The surface that the binder covers on this winged helix-turn-helix transcriptional regulator from Eubacteriales spans several helices and the loops between them. It mixes methionines, aromatic rings and other nonpolar side chains with charged residues, many of them lysines. The binder is a 70-residue minibinder with three helices. Nothing here comes from binding measurements: every structure and every effect is a prediction.

The target sequence is: MDEDLRNRFVQTMLRFKKMGIVFPPELDIRMGELMVMKAIEGAAPSEGNDVFVSDIHSYHFMTKPAISQILNGLEEKKYVRRKIDKADRRKIAVTLTPKGKDILAQTKEFADDMIGTVISRFGEDNTRQLIELFTQLTDVSEEVKQEFLNQDNKGGNALD

The starting design is: DDDDDDEDFAEFLRVVFENPAIGMLFYIAMKAIDEEGIDDPEERREIEKKITKRLLSFSRFLEALAEVFQ

Backbone model:
């Protein structure tokens, strides 16, 4: 086994895992928070400051416990406002505050510029090849994982 | 089922907080969808589900690598 190749591969993948956009402190936002705020923006019918989402179905994922923790942080930062629907306490109306809309716009502009610069300097052809190779690597990894599981379950040991 | 899709997306958001690169890839993909002008809500939702599933699979691969070297 070539341990140098294995160690370099793992170290490279772990460095990639940490690659991302670190926003300036004055924006005070993380990538996961940005994704949630963009989802809120895209689903709101938009009435300026206050929006009730009457069709919670399009926001169904917003009521999951893990997402609720994200919303707690955003509300503490005053980027979003939550209201429990008076008629149905299981429904949550979520909207961006004016501060949240401003931060979201600045963050998207920063992210687009940084990512665009990275892709431009790395190269479009290199980026395409990287996507191809990551896709192949993911497929191989999943195939190998299934083979290991099937070794234990070859005789029907799976809970059939 | 719809509940399985919601649980996948909720887990995906947790992963994004731990893996900024995954969040960046998702952001890029969503922006490309916006730029292509895909406005049909059902078509957009299906594309988002596919992207989420692929990125979640990739994140699980990265976590497995990290565990091997812990």
């Amino acid at each position: 086994m070539d341990e140098d190749l294995r160690n370099r591969f793992v170290q490279t993948m772990l460095r990639f895992k940490k690659m991302g956009i670190v926003f300036p402190p004055e924006l005070d936002i993380r990538m996961g928070e940005l994704m949630v705020m963009k989802a809120i923006e895209g689903a709101a019918p938009s009435e300026g400051n206050d929006v009730f989402v009457s069709d919670i179905h399009s926001y169904h994922f917003m009521t999951k416990p893990a997402i609720s923790q994200i919303l707690n942080g955003l509300e503490e930062k005053k980027y979003v406002r939550r209201k429990i629907d008076k008629a149905d306490r299981r429904k949550i109306a979520v909207t961006l505050t004016p501060k949240g809309k401003d931060i979201l716009a600045q963050t998207k502009e920063f992210a687009d510029d940084m990512i665009g610069t990275v892709i431009s300097r790395f190269g479009e052809d290199n980026t395409r090849q990287l996507i191809e190779l990551f896709t192949q690597l993911t497929d191989v990894s999943e195939e190998v994982k299934q083979e290991f599981l099937n070794q234990d379950n070859k005789g029907g040991n799976a809970l059939d | 089922d719809d509940d399985d899709d919601d649980e996948d997306f909720a887990e995906f958001l947790r992963v994004v907080f731990e893996n900024p690169a995954i969040g960046m890839l998702f952001y890029i993909a969503m922006k490309a969808i916006d730029e292509e002008g895909i406005d049909d809500p059902e078509e957009r939702r299906e594309i988002e589900k596919k992207i989420t599933k692929r990125l979640l699979s990739f994140s699980r691969f990265l976590e497995a690598l990290a565990e091997v070297f812990q």

Each trial applies one or more mutations to the baseline, meaning the best design so far, and is judged against it. Mutations always belong to the binder. The first baseline is the starting design, which cannot be placed on the target with any confidence.

Trial 1 makes V16A+L62K+A66R, shrinking a side chain in helix 1 and adding positive charges to helix 3. Without a reliable pose, the old residues have no known partners. The combination is predicted to impair binding and is dropped. The mutant's position is also uncertain, so contacts cannot explain the result.

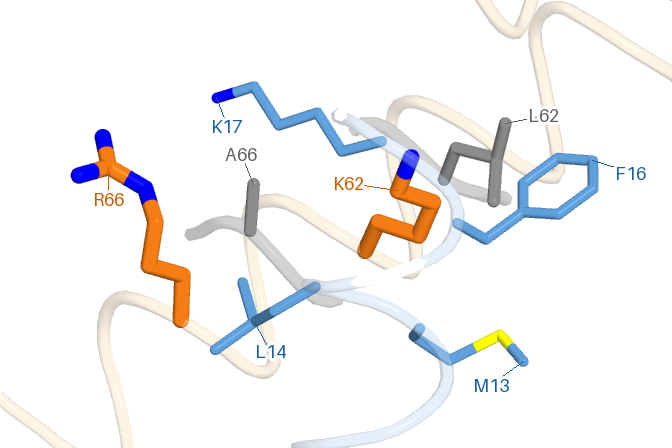
L62K and A66R are shown with target M13, L14, F16 and K17, with old side chains in gray, new ones in orange and target residues in blue. Here and below, any dashes link polar atoms that lie close in one sampled model; a bond that most other predictions lack is treated as absent in the text.

Trial 2 tries F12L in helix 1, where the phenylalanine likewise has no assignable contacts. This mutation is predicted to improve binding greatly, and it enters the baseline. The binder now has a definite pose, with L12 against target M35. Leucine stays nonpolar but is smaller than the rigid ring it replaces, which may let the helix settle against the target.

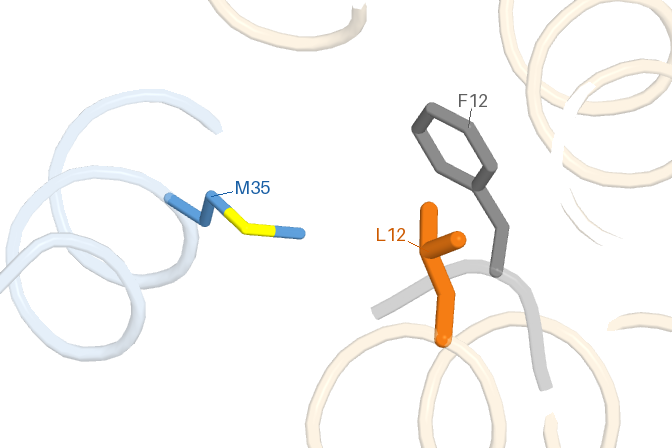
F12L is shown with target M35.

Trial 3 makes A21S in helix 2. The alanine rests on target F16 and K17, and its backbone hydrogen-bonds to the backbone of target K17 and M19. Serine is predicted to improve binding and is kept. It preserves those contacts and adds hydrogen bonds to the backbone of target F16 and K17. The likely advantage is a hydroxyl that satisfies nearby backbone groups while taking up little extra room.

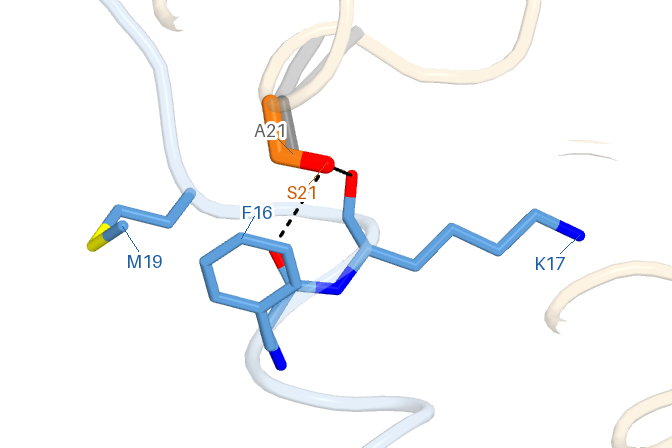
A21S appears with target F16, K17 and M19.

Trial 4, L65V, shortens a helix 3 leucine that lies against target V10 and M13. Predicted binding is essentially unchanged, so the baseline keeps leucine. Valine still reaches target V10 but not M13, suggesting that this position can give up a little packing without much cost.

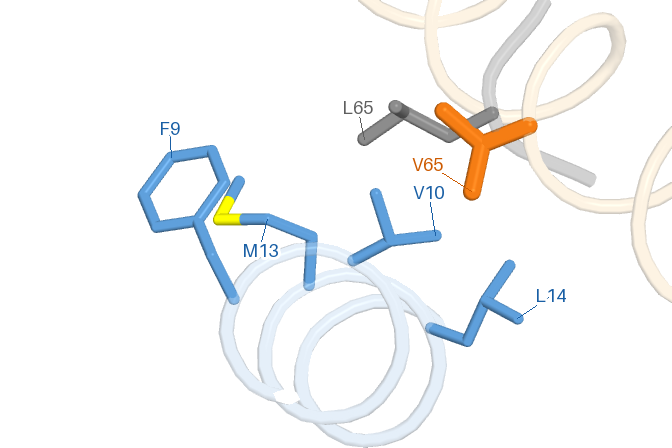
L65V is drawn with target F9, V10, M13 and L14.

Trial 5 combines S59G+E63D+A66E in helix 3. Binder S59 and E63 have no consistent partner on the target, while A66 only grazes target L14 and K17. Together the mutations are predicted to improve binding, and all are carried forward. D63 forms a salt bridge with target K17, and E66 lies along target L14 and K17 while pairing with the charges of K17 and K18. Elsewhere, binder N19 and the backbone of E18 gain hydrogen bonds to target K17, and binder E7 meets target K64. Matching these lysines with acidic side chains is the probable benefit, although no mutation is tested alone.

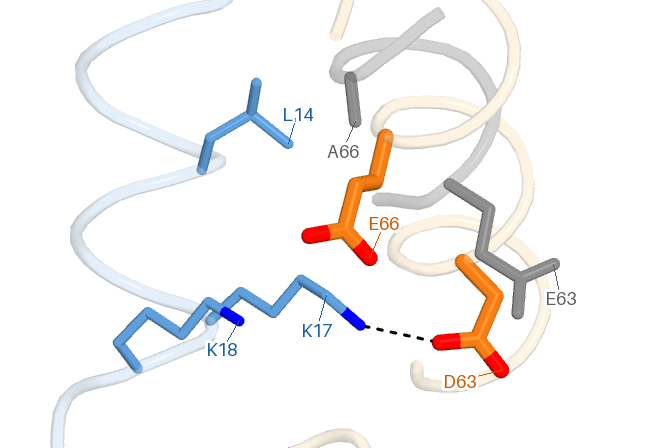
A66E and E63D are shown with target L14, K17 and K18.

Trial 6 changes helix 1 with D6I+D8L+E18R. Binder D6 touches target H60, D8 makes no lasting contact, and E18 hydrogen-bonds to target K17 through its backbone. The set is predicted to improve binding and becomes the baseline. I6 spreads across target H60, F61 and K64, L8 reaches target F52, and R18 retains the backbone bond, though binder E7 loses its packing against target K64. Nonpolar side chains plausibly suit this aromatic patch better than aspartates do, but the credit cannot be divided among the mutations.

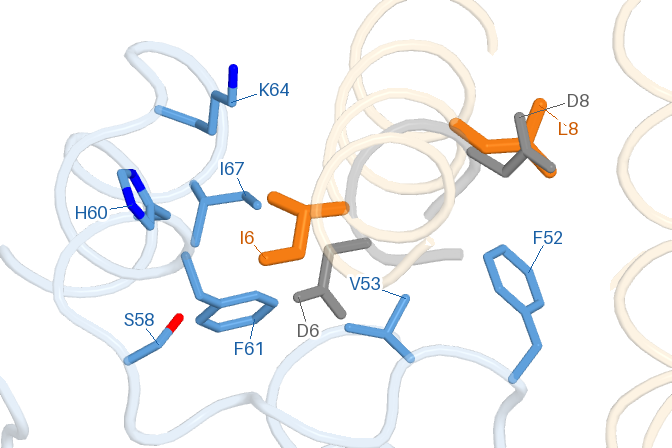
D6I and D8L appear with target residues including F52, H60, F61 and K64.

Trial 7 tests S21G+K31E+T52R. Binder S21 is hydrogen-bonded to the target backbone, K31 forms a salt bridge with target D112, and T52 rests on target F52. These mutations are predicted to impair binding severely and are discarded. G21 keeps only its backbone-to-backbone bonds, E31 pairs with target K38 and K108 instead, and R52 finds no stable partner. Binder Y27 gains contact with target M31 but loses its hydrogen bonds to target K108 and D112, and binder A10 leaves target I67. The new salt bridges apparently cannot make up for the losses, any of which might matter most.

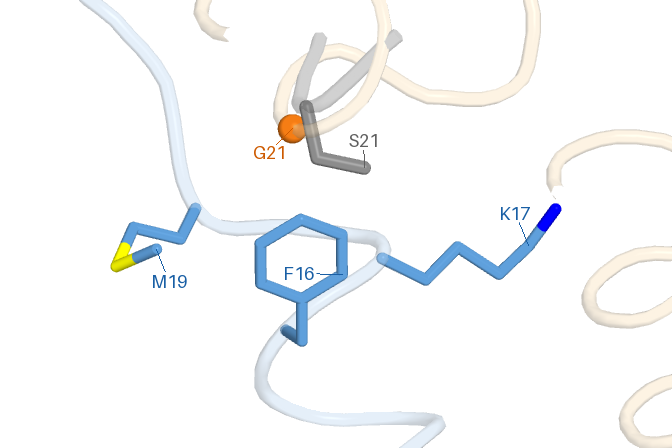
S21G is drawn with target F16, K17 and M19.

Trial 8 introduces L8R+Y27M+K31Y. Binder L8 touches target F52, and K31 pairs with target D112. Binder Y27 sits among target L34, K108, A111, D112 and I115, hydrogen-bonding to D112 and the backbone of K108. The prediction is impaired binding, so the baseline stands. R8 loses hold of the target, M27 contacts target M31, L34 and K38, and Y31 lies on target K108 and A111. The tyrosine at position 31 does not recreate the polar bonds of the old pair, which may explain the decline along with the lost packing at position 8.

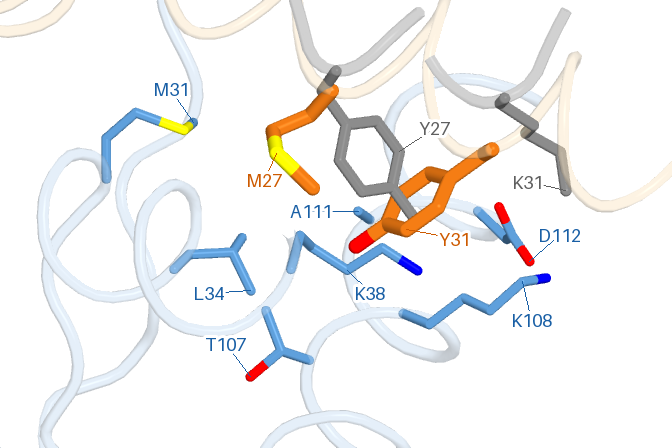
Y27M and K31Y are shown with target residues including M31, L34, K38, K108, A111 and D112.

Trial 9 makes E7L, replacing a helix 1 glutamate that forms a salt bridge with target K64. On its own, this mutation is predicted to impair binding sharply, and it is rejected. Leucine merely brushes the lysine. Over in helix 3, binder L65 loses target V10 and L14, and E66 also loses target L14. The charge pair may therefore help position the whole binder. Nonpolar residues at neighboring positions 6 and 8 are evidently a poor guide to what position 7 needs.

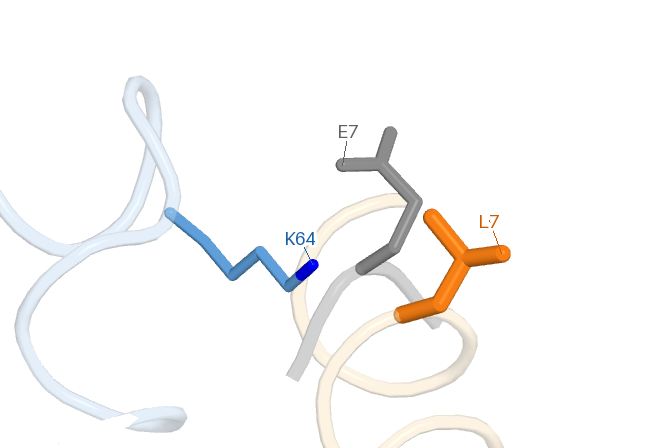
E7L appears with target K64.

Trial 10 applies L8V+S21G+Y27F. Binder L8 lies on target F52, while the hydroxyls of S21 and Y27 bond to the target at F16 and K17 and at K108 and D112, respectively. Binding is predicted to be strongly impaired, and none of the mutations is kept. V8 falls short of the target, G21 retains only backbone bonds, and F27 preserves most of the ring's packing without its hydrogen bonds. Binder L65 also slips off target L14. The missing hydroxyls are a reasonable explanation, but their effects cannot be separated from each other or from the shorter residue 8.

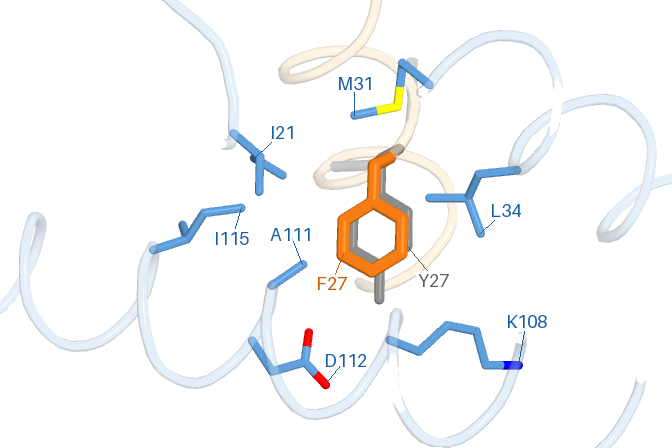
Y27F is drawn with target residues including L34, K108, A111, D112 and I115.

Trial 11, V16N, puts a polar side chain in helix 1 where valine contacts target M31 and M35. It makes no appreciable difference to predicted binding, and valine stays. Asparagine touches the same methionines, while binder L13 gains target A66 and binder Y27 gains target M31. The site may be open enough to accommodate an amide without fully burying it.

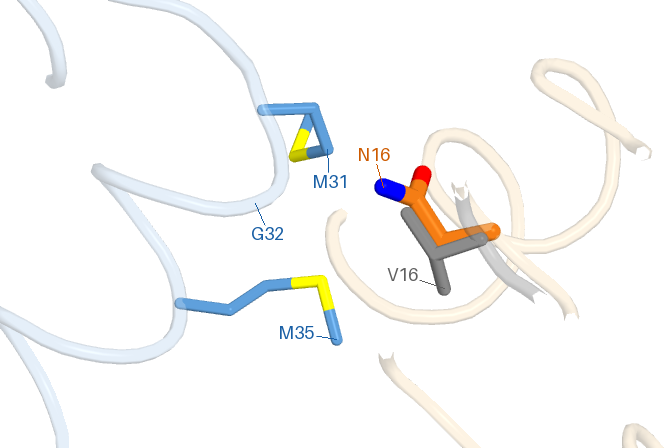
V16N is shown with target M31, G32 and M35.

Trial 12 makes R44K in helix 3, where arginine lies against target D50. Predicted binding remains about level, leaving the baseline as it is. Lysine makes only a glancing contact with target N49, so the arginine's packing probably contributes little.

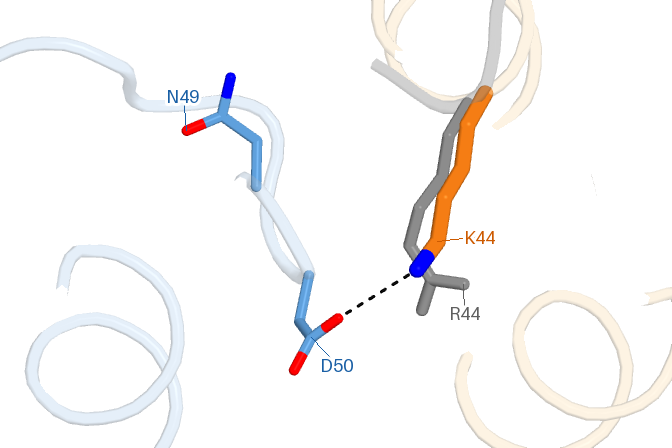
R44K appears with target N49 and D50.

Trial 13, I28V, trims a helix 2 residue that touches target I115. The effect is predicted to be neutral, and isoleucine is retained. Valine still reaches target I115, although binder E66 loses its packing on target L14. Either branched side chain seems sufficient here.

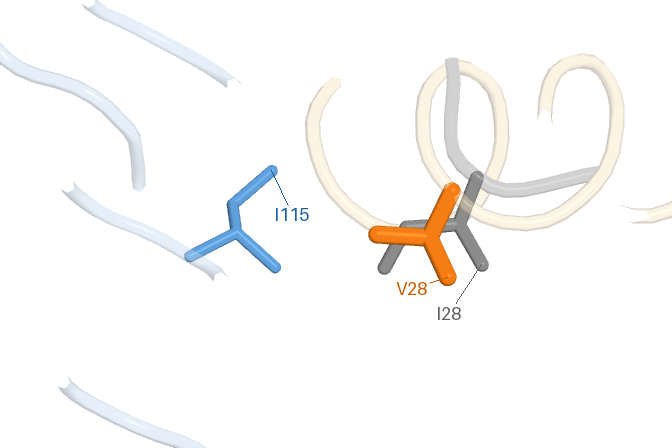
I28V is drawn with target I115.

Trial 14 brings together N19Y+R44K+F58Y. Binder N19, in the loop after helix 1, touches and hydrogen-bonds to target K17. R44 contacts target D50, and F58 in helix 3 sits on target M13 and F16. The set is predicted to impair binding by a wide margin and is dropped. Y19 still touches target K17 but has no hydrogen bond to it, Y58 keeps only target F16, and K44 forms a salt bridge with target D50. Binder F9 gains target V51, but binder R18 loses its backbone bond to target K17, and P20 and L25 part from target K18 and F16, respectively. Because R44K alone is neutral, suspicion falls on one or both tyrosines, which may disturb the fit around target F16 and K17.

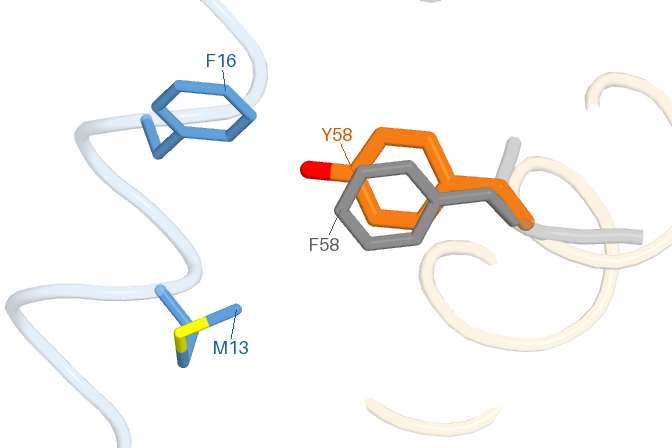
F58Y is shown with target M13 and F16.

Trial 15, D34E, lengthens a helix 2 aspartate that just skims target K38. Predicted binding hardly moves, and the mutation is not adopted. Glutamate comes near the like charge of target D50, but any repulsion seems to matter little, perhaps because water screens it.

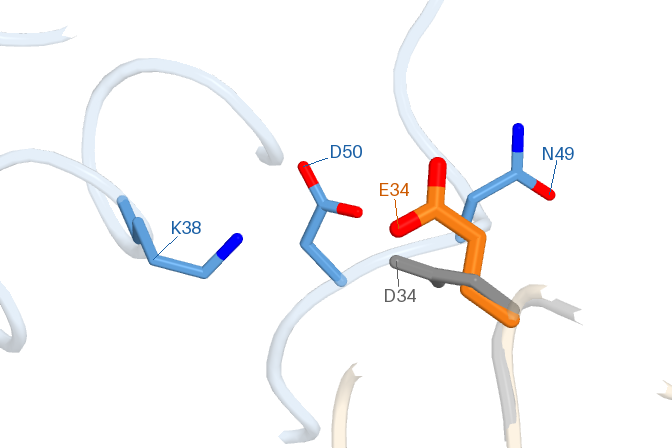
D34E appears with target K38, N49 and D50.

Trial 16 makes F26L in helix 2, where the ring rests on target M35. Leucine is predicted to impair binding, so phenylalanine remains. L26 still contacts target M35, but binder L65 loses target V10 and L14 while binder F61 picks up target F9. The larger ring may support the arrangement of the binder's helices. The same substitution is favorable at position 12, beside the same methionine, so knowing a residue's partner is not enough to choose its size.

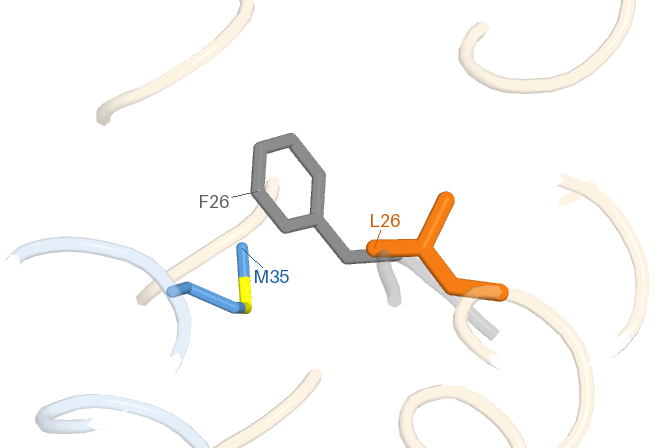
F26L is drawn with target M35.

The best design is the baseline established in trial 6, which carries D6I+D8L+F12L+E18R+A21S+S59G+E63D+A66E. It is predicted to bind far better than the starting design, and its interface is modelled with confidence.

Its sequence is: DDDDDIELFAELLRVVFRNPSIGMLFYIAMKAIDEEGIDDPEERREIEKKITKRLLSFGRFLDALEEVFQ

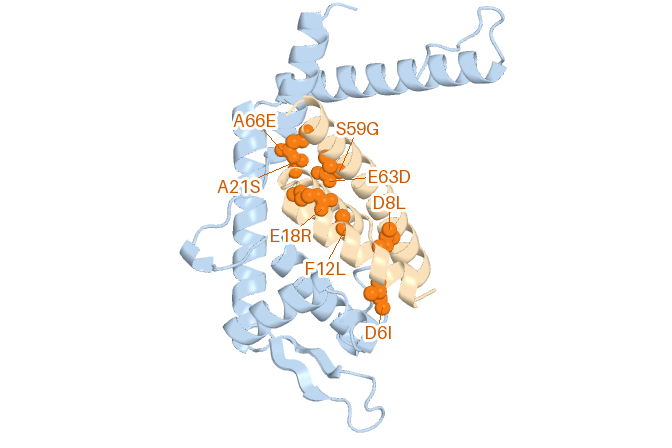
The whole final complex is shown with the target in pale blue, the binder in pale orange and the side chains that differ from the start as orange spheres.

For this target, the predictions favor a nonpolar face on helix 1. Binder F9 and L13, never varied here, cover a patch that includes target M35, V36 and I67. Against target M35, leucine is preferred at binder position 12 and phenylalanine at 26 in helix 2. Binder I6 and L8, favored as part of a group, extend the nonpolar face to target F61 and F52, while F58, L62 and L65 in helix 3 cover the stretch from target V10 to K17.

Around that packing, the predictions favor specific polar partners. The clearest evidence supports glutamate at binder position 7, paired with target K64, and serine at 21, bonded to the target backbone. Combined mutations also point to acidic residues at 63 and 66 near target K17 and K18, asparagine at 19, and tyrosine at 27 with lysine at 31 facing target D112. Binder positions 16, 28, 34, 44 and 65 tolerate the single substitutions tried, with no predicted gain. The changes to avoid are those that remove the charge at 7, shrink the ring at 26, or sacrifice the hydrogen bonds at 19, 21 and 27, even when new contacts appear elsewhere.